# Side-chain replacements in a nanobody against a Bacteroidales phage protein

The target was a phage protein from Bacteroidales, possibly a single domain of it.

Target sequence: MEVYCVKVEYEGARVSNNSTCHILWSSLEGAKESLKRERDYILQHNPWLNNENCIEKDEDEYFYVHDDDDYYTVTISKETVHD

Starting nanobody (VHH): QVQLVETGGGLVQAGGSLRLSCAASGSTSSIDRYGWFRQAPGKEREFVATIKWSTGNTYYADSVKGRFTISRDNGKNMVYLQMHSLKPEDTAIYYCAALDDSAGRLPYYFDYWGQGTQVTVSS

In silico complex, binder last:
């Protein structure tokens, strides 16, 4: 069985506060909608990042945004669930 | 738990200056970002300025760049917004906000908000 993993990563100025979250989806379309929601949520709540100087990748399966201190990445990977 | 209290709002003539203060209390050691936001009547809340507590780096909305300065006093857990060259369009309720970036949780959004302080700029 194949699942789609939306990985959300934060790297901050304080290394001890770096964090990662994984969200599993049964479909690629669900995962893409999830990535879009995470992207929109990051930009809504960190509006100084919402510009072309900060947004480095803005693709259906890869979003990457940062300032000098905080780095956010959202990616989709396909994973196989074995019996 | 973190409490934020804004002070320093008031009525000022266009071209004038004000300094807003935000006092942070409670469990503030997990806070590494503070911000100022504002909301005018009938409008959505908008970003004004932010400061990264650990590095001191600052970012501003284009509409206030060059006129407003965000700063901090680490020893007092205070965040300030110095406003110069005020315009009638700066009239709003100004909110202080704090972002908790504790390990194991993604710091997507400002977790704590003050009750706001009114700034009114008359023409």
């Amino acid at each position: 069985m194949e699942v789609y993993c939306v990985k959300v990563e934060y790297e901050g100025a304080r290394v001890s506060n770096n964090s990662t979250c994984h969200i599993l989806w049964s479909s690629l379309e669900g995962a893409k909608e999830s990535l879009k929601r995470e992207r929109d949520y990051i930009l809504q709540h960190n509006p100084w990042l919402n510009n072309e100087n900060c947004i480095e990748k803005d693709e259906d399966e890869y979003f990457y945004v940062h300032d000098d201190d905080d780095y956010y990445t959202v990616t989709i990977s396909k994973e196989t669930v074995h019996d | 738990q973190v409490q934020l209290v804004e002070t320093g709002g008031g009525l000022v003539q266009a071209g004038g200056s004000l300094r807003l203060s935000c006092a942070a209390s409670g469990s503030t050691s997990s806070i590494d970002r503070y911000g100022w936001f504002r909301q005018a009547p009938g409008k959505e809340r908008e970003f004004v300025a932010t400061i990264k507590w650990s590095t001191g780096n600052t970012y501003y909305a284009d509409s206030v760049k060059g006129r407003f300065t965000i700063s901090r006093d680490n020893g007092k857990n205070m965040v300030y917004l110095q406003m110069h060259s005020l315009k009638p369009e700066d009239t709003a309720i100004y909110y202080c906000a704090a972002l908790d970036d504790s390990a194991g949780r993604l710091p997507y959004y400002f977790d704590y908000w003050g009750q706001g302080t009114q700034v009114t700029v008359s023409s």

The site on the target spanned strands (V8 to Y10, S19 to C21, Y72), helices (including Y41, I42, H45 and W48) and loops, one carrying R14 and another the acidic stretch D67 to D70. Numbering runs sequentially along each chain, without an antibody scheme.

All structures and outcomes here were predicted by computation, and none was measured. Each variant was built on the running best, initially the starting nanobody.

## S30D

Binder S30, in CDR1, only grazed target R14. The S30D variant was predicted to keep about the strength of the running best and was not retained. D30 made a backbone hydrogen bond to R14 but no salt bridge, so its charge apparently went unused.

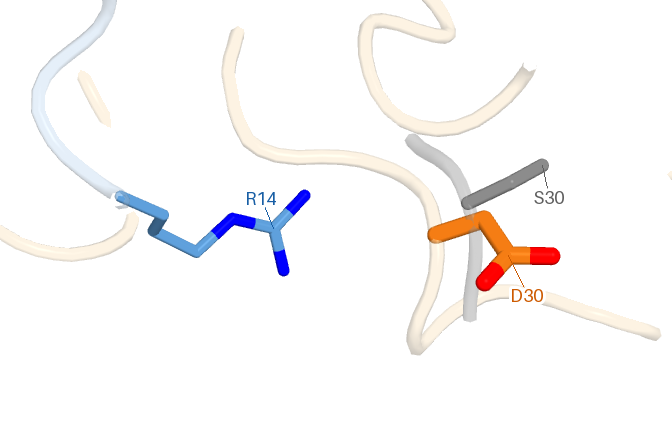
S30D near target R14, with the old side chain gray, the new one orange and target residues blue. These views use one predicted model apiece and draw its polar contacts as dashes; the discussion ignores those that don't recur across predictions.

## I31V

Binder I31, also in CDR1, lay at the fringe of target R14. With I31V, the complex was predicted to form about as readily, and I31 stayed. Valine brushed R14 just as lightly, suggesting that the missing methyl group had contributed little.

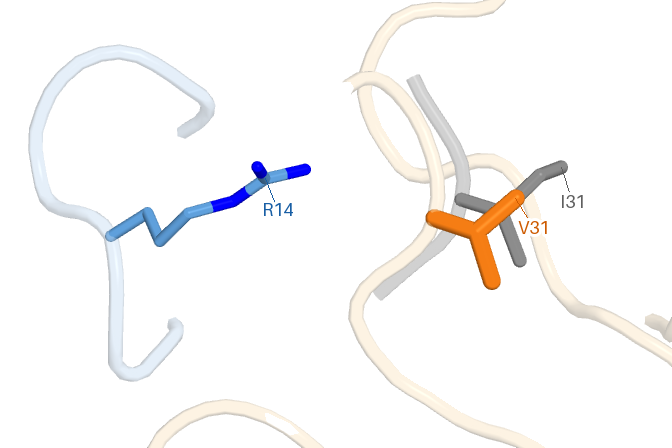
I31V beside target R14.

## Y108K

Binder Y108, in CDR3, packed against target V8, Y41 and I42 and hydrogen-bonded to E38, while its backbone bonded to N46. With Y108K, binding was expected to increase, and this variant became the running best.

K108 lay against target Y10, and its backbone bonded to both N46 and Y72. Binder P107 shifted from target Y10 to Y41, and binder L106 picked up target T20. Exchanging a bulky ring for a flexible chain may have let the loop settle more favorably.

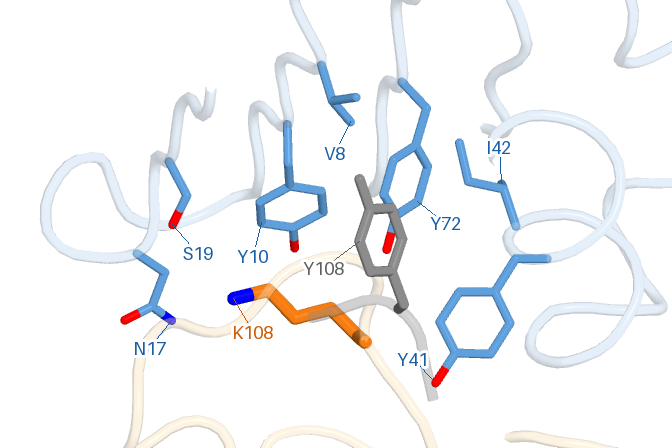
Y108K among target V8, Y10, Y41, I42 and Y72.

## K52R

Binder K52, in CDR2, rested on target D69 and formed a salt bridge with D70. The K52R variant gained predicted strength over the running best and was carried forward. Arginine kept both contacts and also reached target A13, while binder K108 gained a hydrogen bond to target S19. The broader guanidinium group probably covered more surface while preserving the charge pairing.

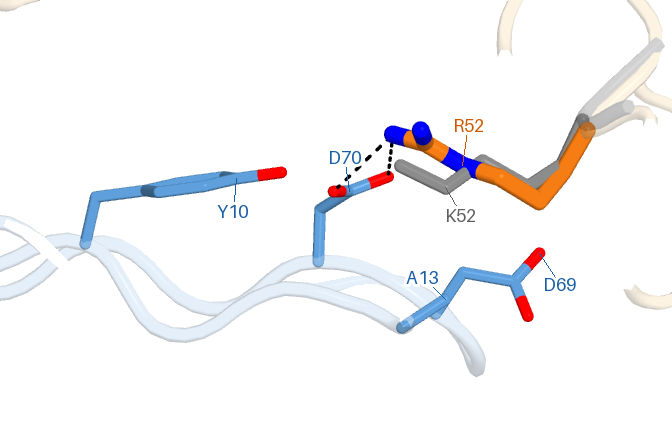
K52R with target A13, D69 and D70.

## Y109K

Binder Y109, in CDR3, leaned on target H45. After Y109K, the modelled complex formed about as readily, so tyrosine remained. Lysine also lay against H45, although binder D101 lost its hydrogen bond to target N17. This contact did not seem to require a ring.

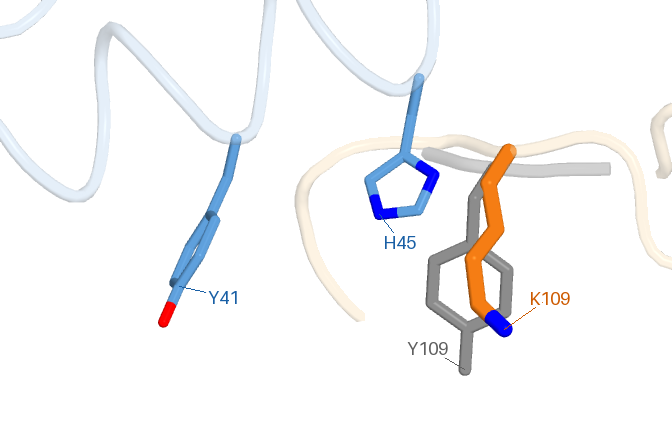
Y109K near target Y41 and H45.

## D101T/P107R

In CDR3, binder D101 hydrogen-bonded to target Y10 and N17, close to the like charge of D70, and binder P107 packed against target Y41, I42 and Y72. With D101T/P107R, binding was expected to decrease sharply, and the pair was dropped.

T101 held only the bond to N17. R107 formed a salt bridge with target E38 and still touched Y41, but left I42 and Y72. Losing the Y10 bond, the hydrophobic packing or proline's rigidity could each have mattered, and the replacements were not tested separately.

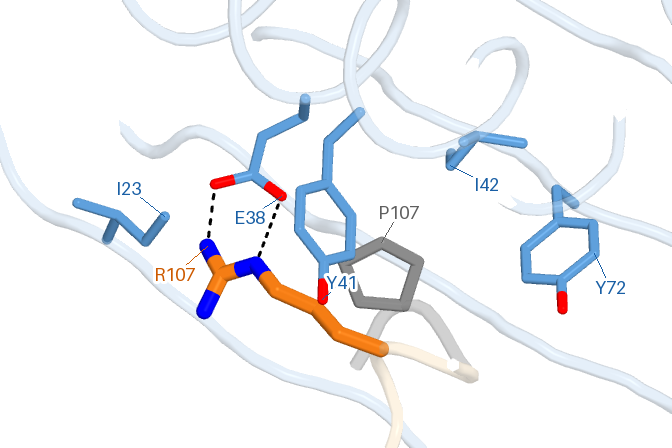
P107R among target E38, Y41, I42 and Y72.

## D32M/T55I

Binder D32, in CDR1, packed and formed a salt bridge with target R14, while binder T55, in CDR2, packed and hydrogen-bonded with target D69. The D32M/T55I variant lost predicted strength against the running best and was discarded.

M32 made only glancing contacts with target Y10, V15 and D70, and I55 lay against A13, R14 and D69. Nonpolar contact probably failed to repay two lost polar interactions, though the share of each replacement was unresolved.

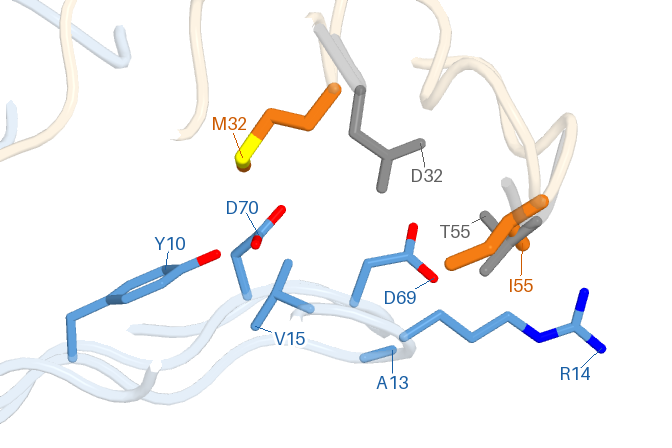
D32M/T55I with target Y10, A13, R14, V15, D69 and D70.

## L99M/D101E

Binder L99, in CDR3, had no persistent target contact, and binder D101 hydrogen-bonded to target Y10 and N17. With L99M/D101E, the complex was predicted to form more readily, making this the running best.

M99 lightly touched target H45, N46 and W48. E101 kept the Y10 bond and packed on N17 without bonding to it, still near D70. Binder K108 gained a hydrogen bond to the target N17 backbone. The altered reach of either side chain may have improved the fit, but neither could be credited alone.

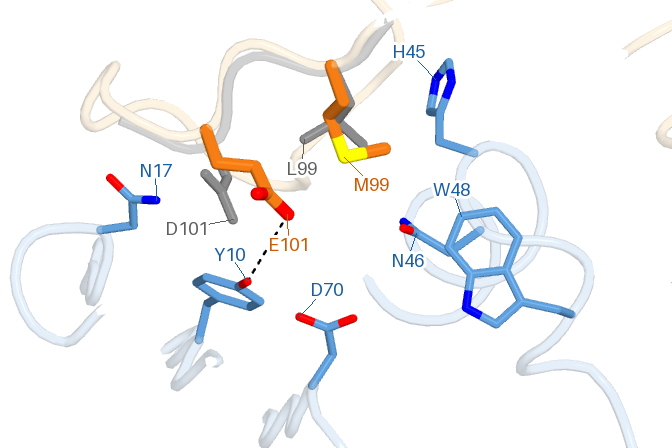
L99M/D101E with target Y10, N17, H45, N46, W48 and D70.

## S29V/E101R

Binder S29, in CDR1, made a backbone hydrogen bond to target R14, and binder E101 engaged target Y10 and N17. With S29V/E101R, expected binding fell far below that of the running best, and both replacements were rejected.

Neither new residue held a lasting contact, and binder D32 lost its salt bridge with target R14. Although nearby target D70 might have seemed to invite a positive charge, R101 did not pair with it. The pair apparently disrupted the region around R14, with the individual effects unknown.

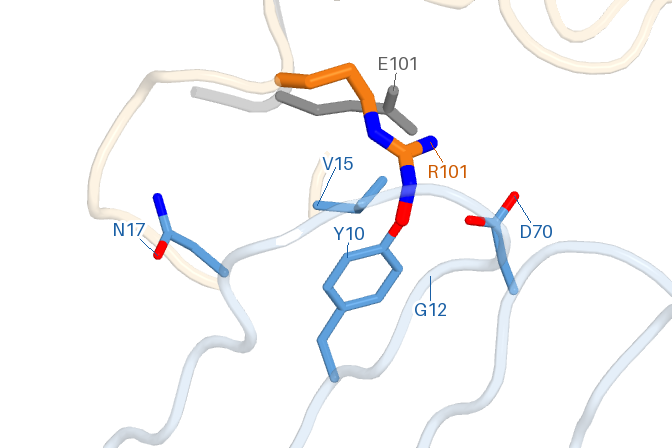
E101R near target Y10, N17 and D70.

## R33L

Binder R33, in CDR1, lay against target W48 and formed a salt bridge with D70. The R33L variant was predicted to lose strength, so arginine stayed. Leucine preserved the W48 contact but could not pair with D70, and binder K108 lost its bond to target N17. The position seemed to need charge as well as packing.

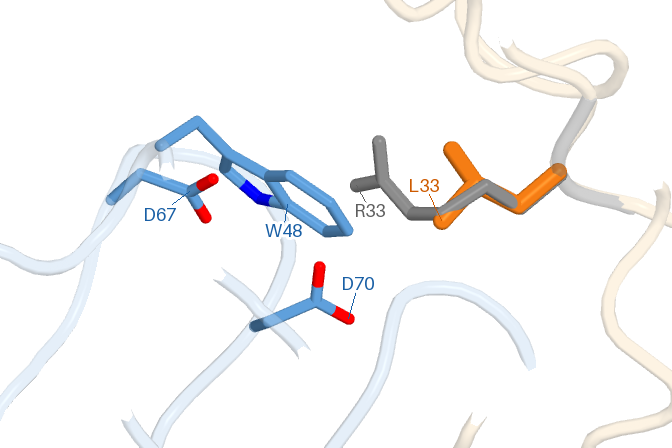
R33L with target W48, D67 and D70.

## L106A

Binder L106, in CDR3, covered target V8, Y10 and S19 to C21. After L106A, the modelled complex formed less readily, and the variant was set aside. Alanine reached only V8 and S19, probably leaving this patch of strands underfilled.

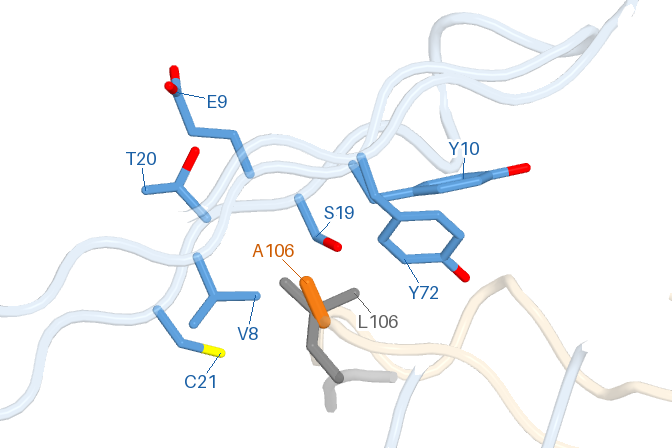
L106A against target V8, Y10, S19, T20 and C21.

## D32S

Binder D32 still held its packing and salt bridge with target R14. With D32S, binding was expected to decrease, and aspartate was kept. Serine made no stable contact, and binder K108 lost its bonds to target N17 and S19. This single replacement supported the inference that the R14 charge pair mattered, consistent with D32M/T55I.

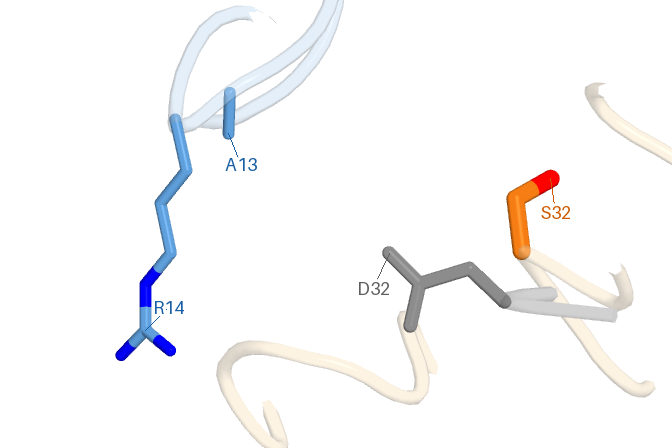
D32S near target A13 and R14.

## F110Y

Binder F110, in CDR3, packed against target W48. The F110Y variant roughly kept the predicted strength of the running best and was not adopted. Tyrosine met W48 too, and binder Y59 gained a hydrogen bond to target D68. The added hydroxyl found no partner, so the ring likely did the work.

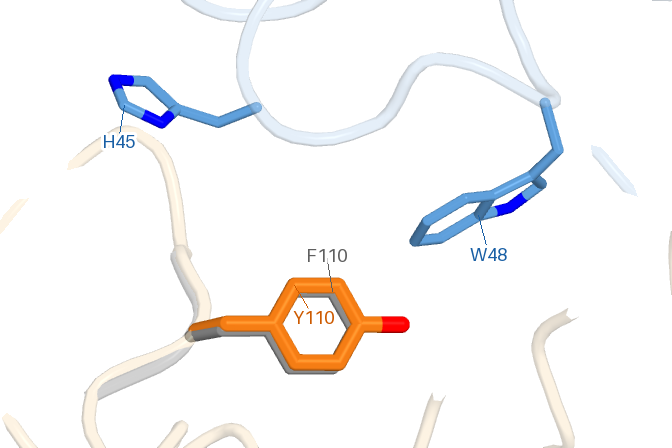
F110Y beside target H45 and W48.

## S29D

Binder S29 reached target R14 through a backbone hydrogen bond. With S29D, the complex was predicted to form about as readily, and serine remained. Aspartate kept that bond without adding a salt bridge, which probably explained the level result.

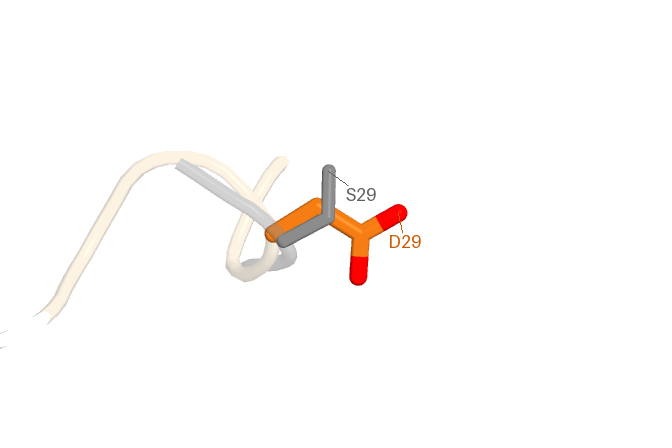
S29D, with no target residue close enough to be drawn.

## L106F

Binder L106 sat on target V8, Y10 and S19 to C21. With L106F, binding was expected to decrease, so leucine stayed. Phenylalanine kept all those contacts and added target Y72, so the contacts alone did not explain the loss. Alongside L106A, this suggested a preference for leucine's size and shape.

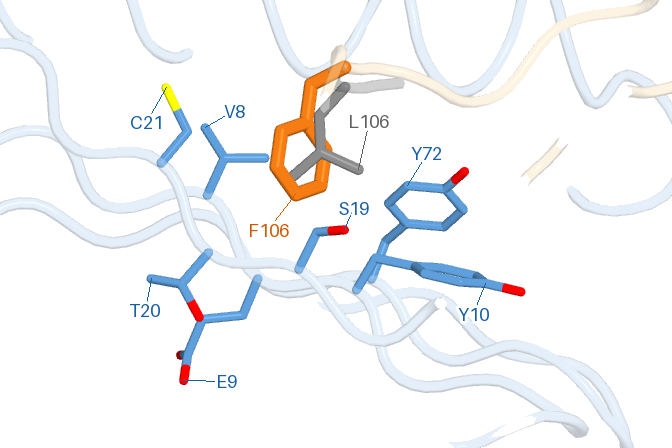
L106F among target V8, Y10, S19, T20, C21 and Y72.

## T50R

Binder T50, in CDR2, touched target W48. The T50R variant lost a great deal of predicted strength and was rejected. R50 still met W48 but formed no salt bridge. Binder R52 gained one with target D69, yet binder T55 and N57 lost their packing on D69, and Y59 its packing on target D67. The long side chain may have crowded CDR2 away from the acidic loop.

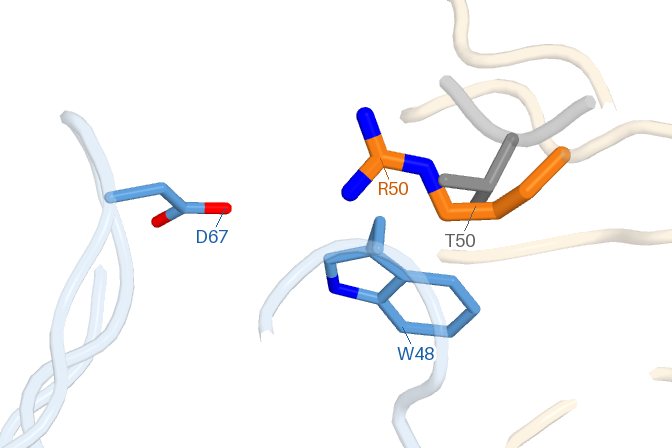
T50R near target W48 and D67.

## The resulting design

The overall best carried K52R/L99M/D101E/Y108K. It was predicted to bind far better than the starting nanobody, with a confidently modelled interface.

Final sequence: QVQLVETGGGLVQAGGSLRLSCAASGSTSSIDRYGWFRQAPGKEREFVATIRWSTGNTYYADSVKGRFTISRDNGKNMVYLQMHSLKPEDTAIYYCAAMDESAGRLPKYFDYWGQGTQVTVSS

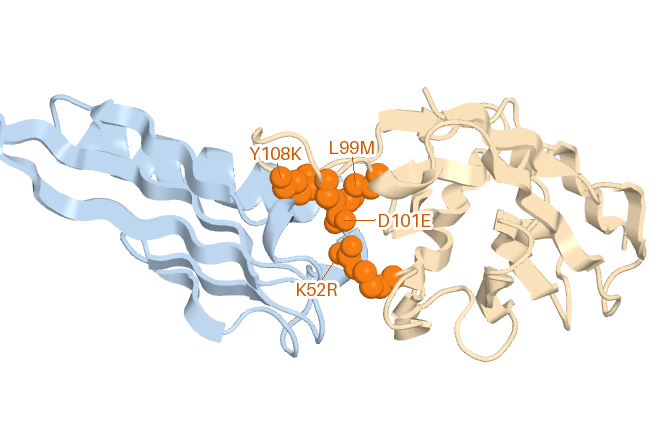
The whole final complex, with the target pale blue, the binder pale orange and side chains that differ from the start as orange spheres.

## What this target wants from a binder

The predictions favored charges with specific partners: binder D32 against target R14, and binder R33 and R52 against target D70. Polar binder T55 and N57 bonded to target D69. Target W48 was surrounded by binder R33, framework F47, a compact T50, Y59 and F110, where tyrosine served about equally.

In CDR3, the predictions favored leucine at 106 on the target strands and lysine over tyrosine at 108. Proline at 107 and an acid at 101 facing target Y10 belonged to the best design, as did M99, although these were only changed in pairs. The single replacements at binder 29, 30, 31 and 109 made little difference.

The models argued against removing the charge at binder 32 or 33, shrinking or enlarging L106, and placing arginine at 50. Both paired variants that removed the acid at 101 also fared very poorly, so adding positive charge merely because target acids lay nearby was not a dependable approach.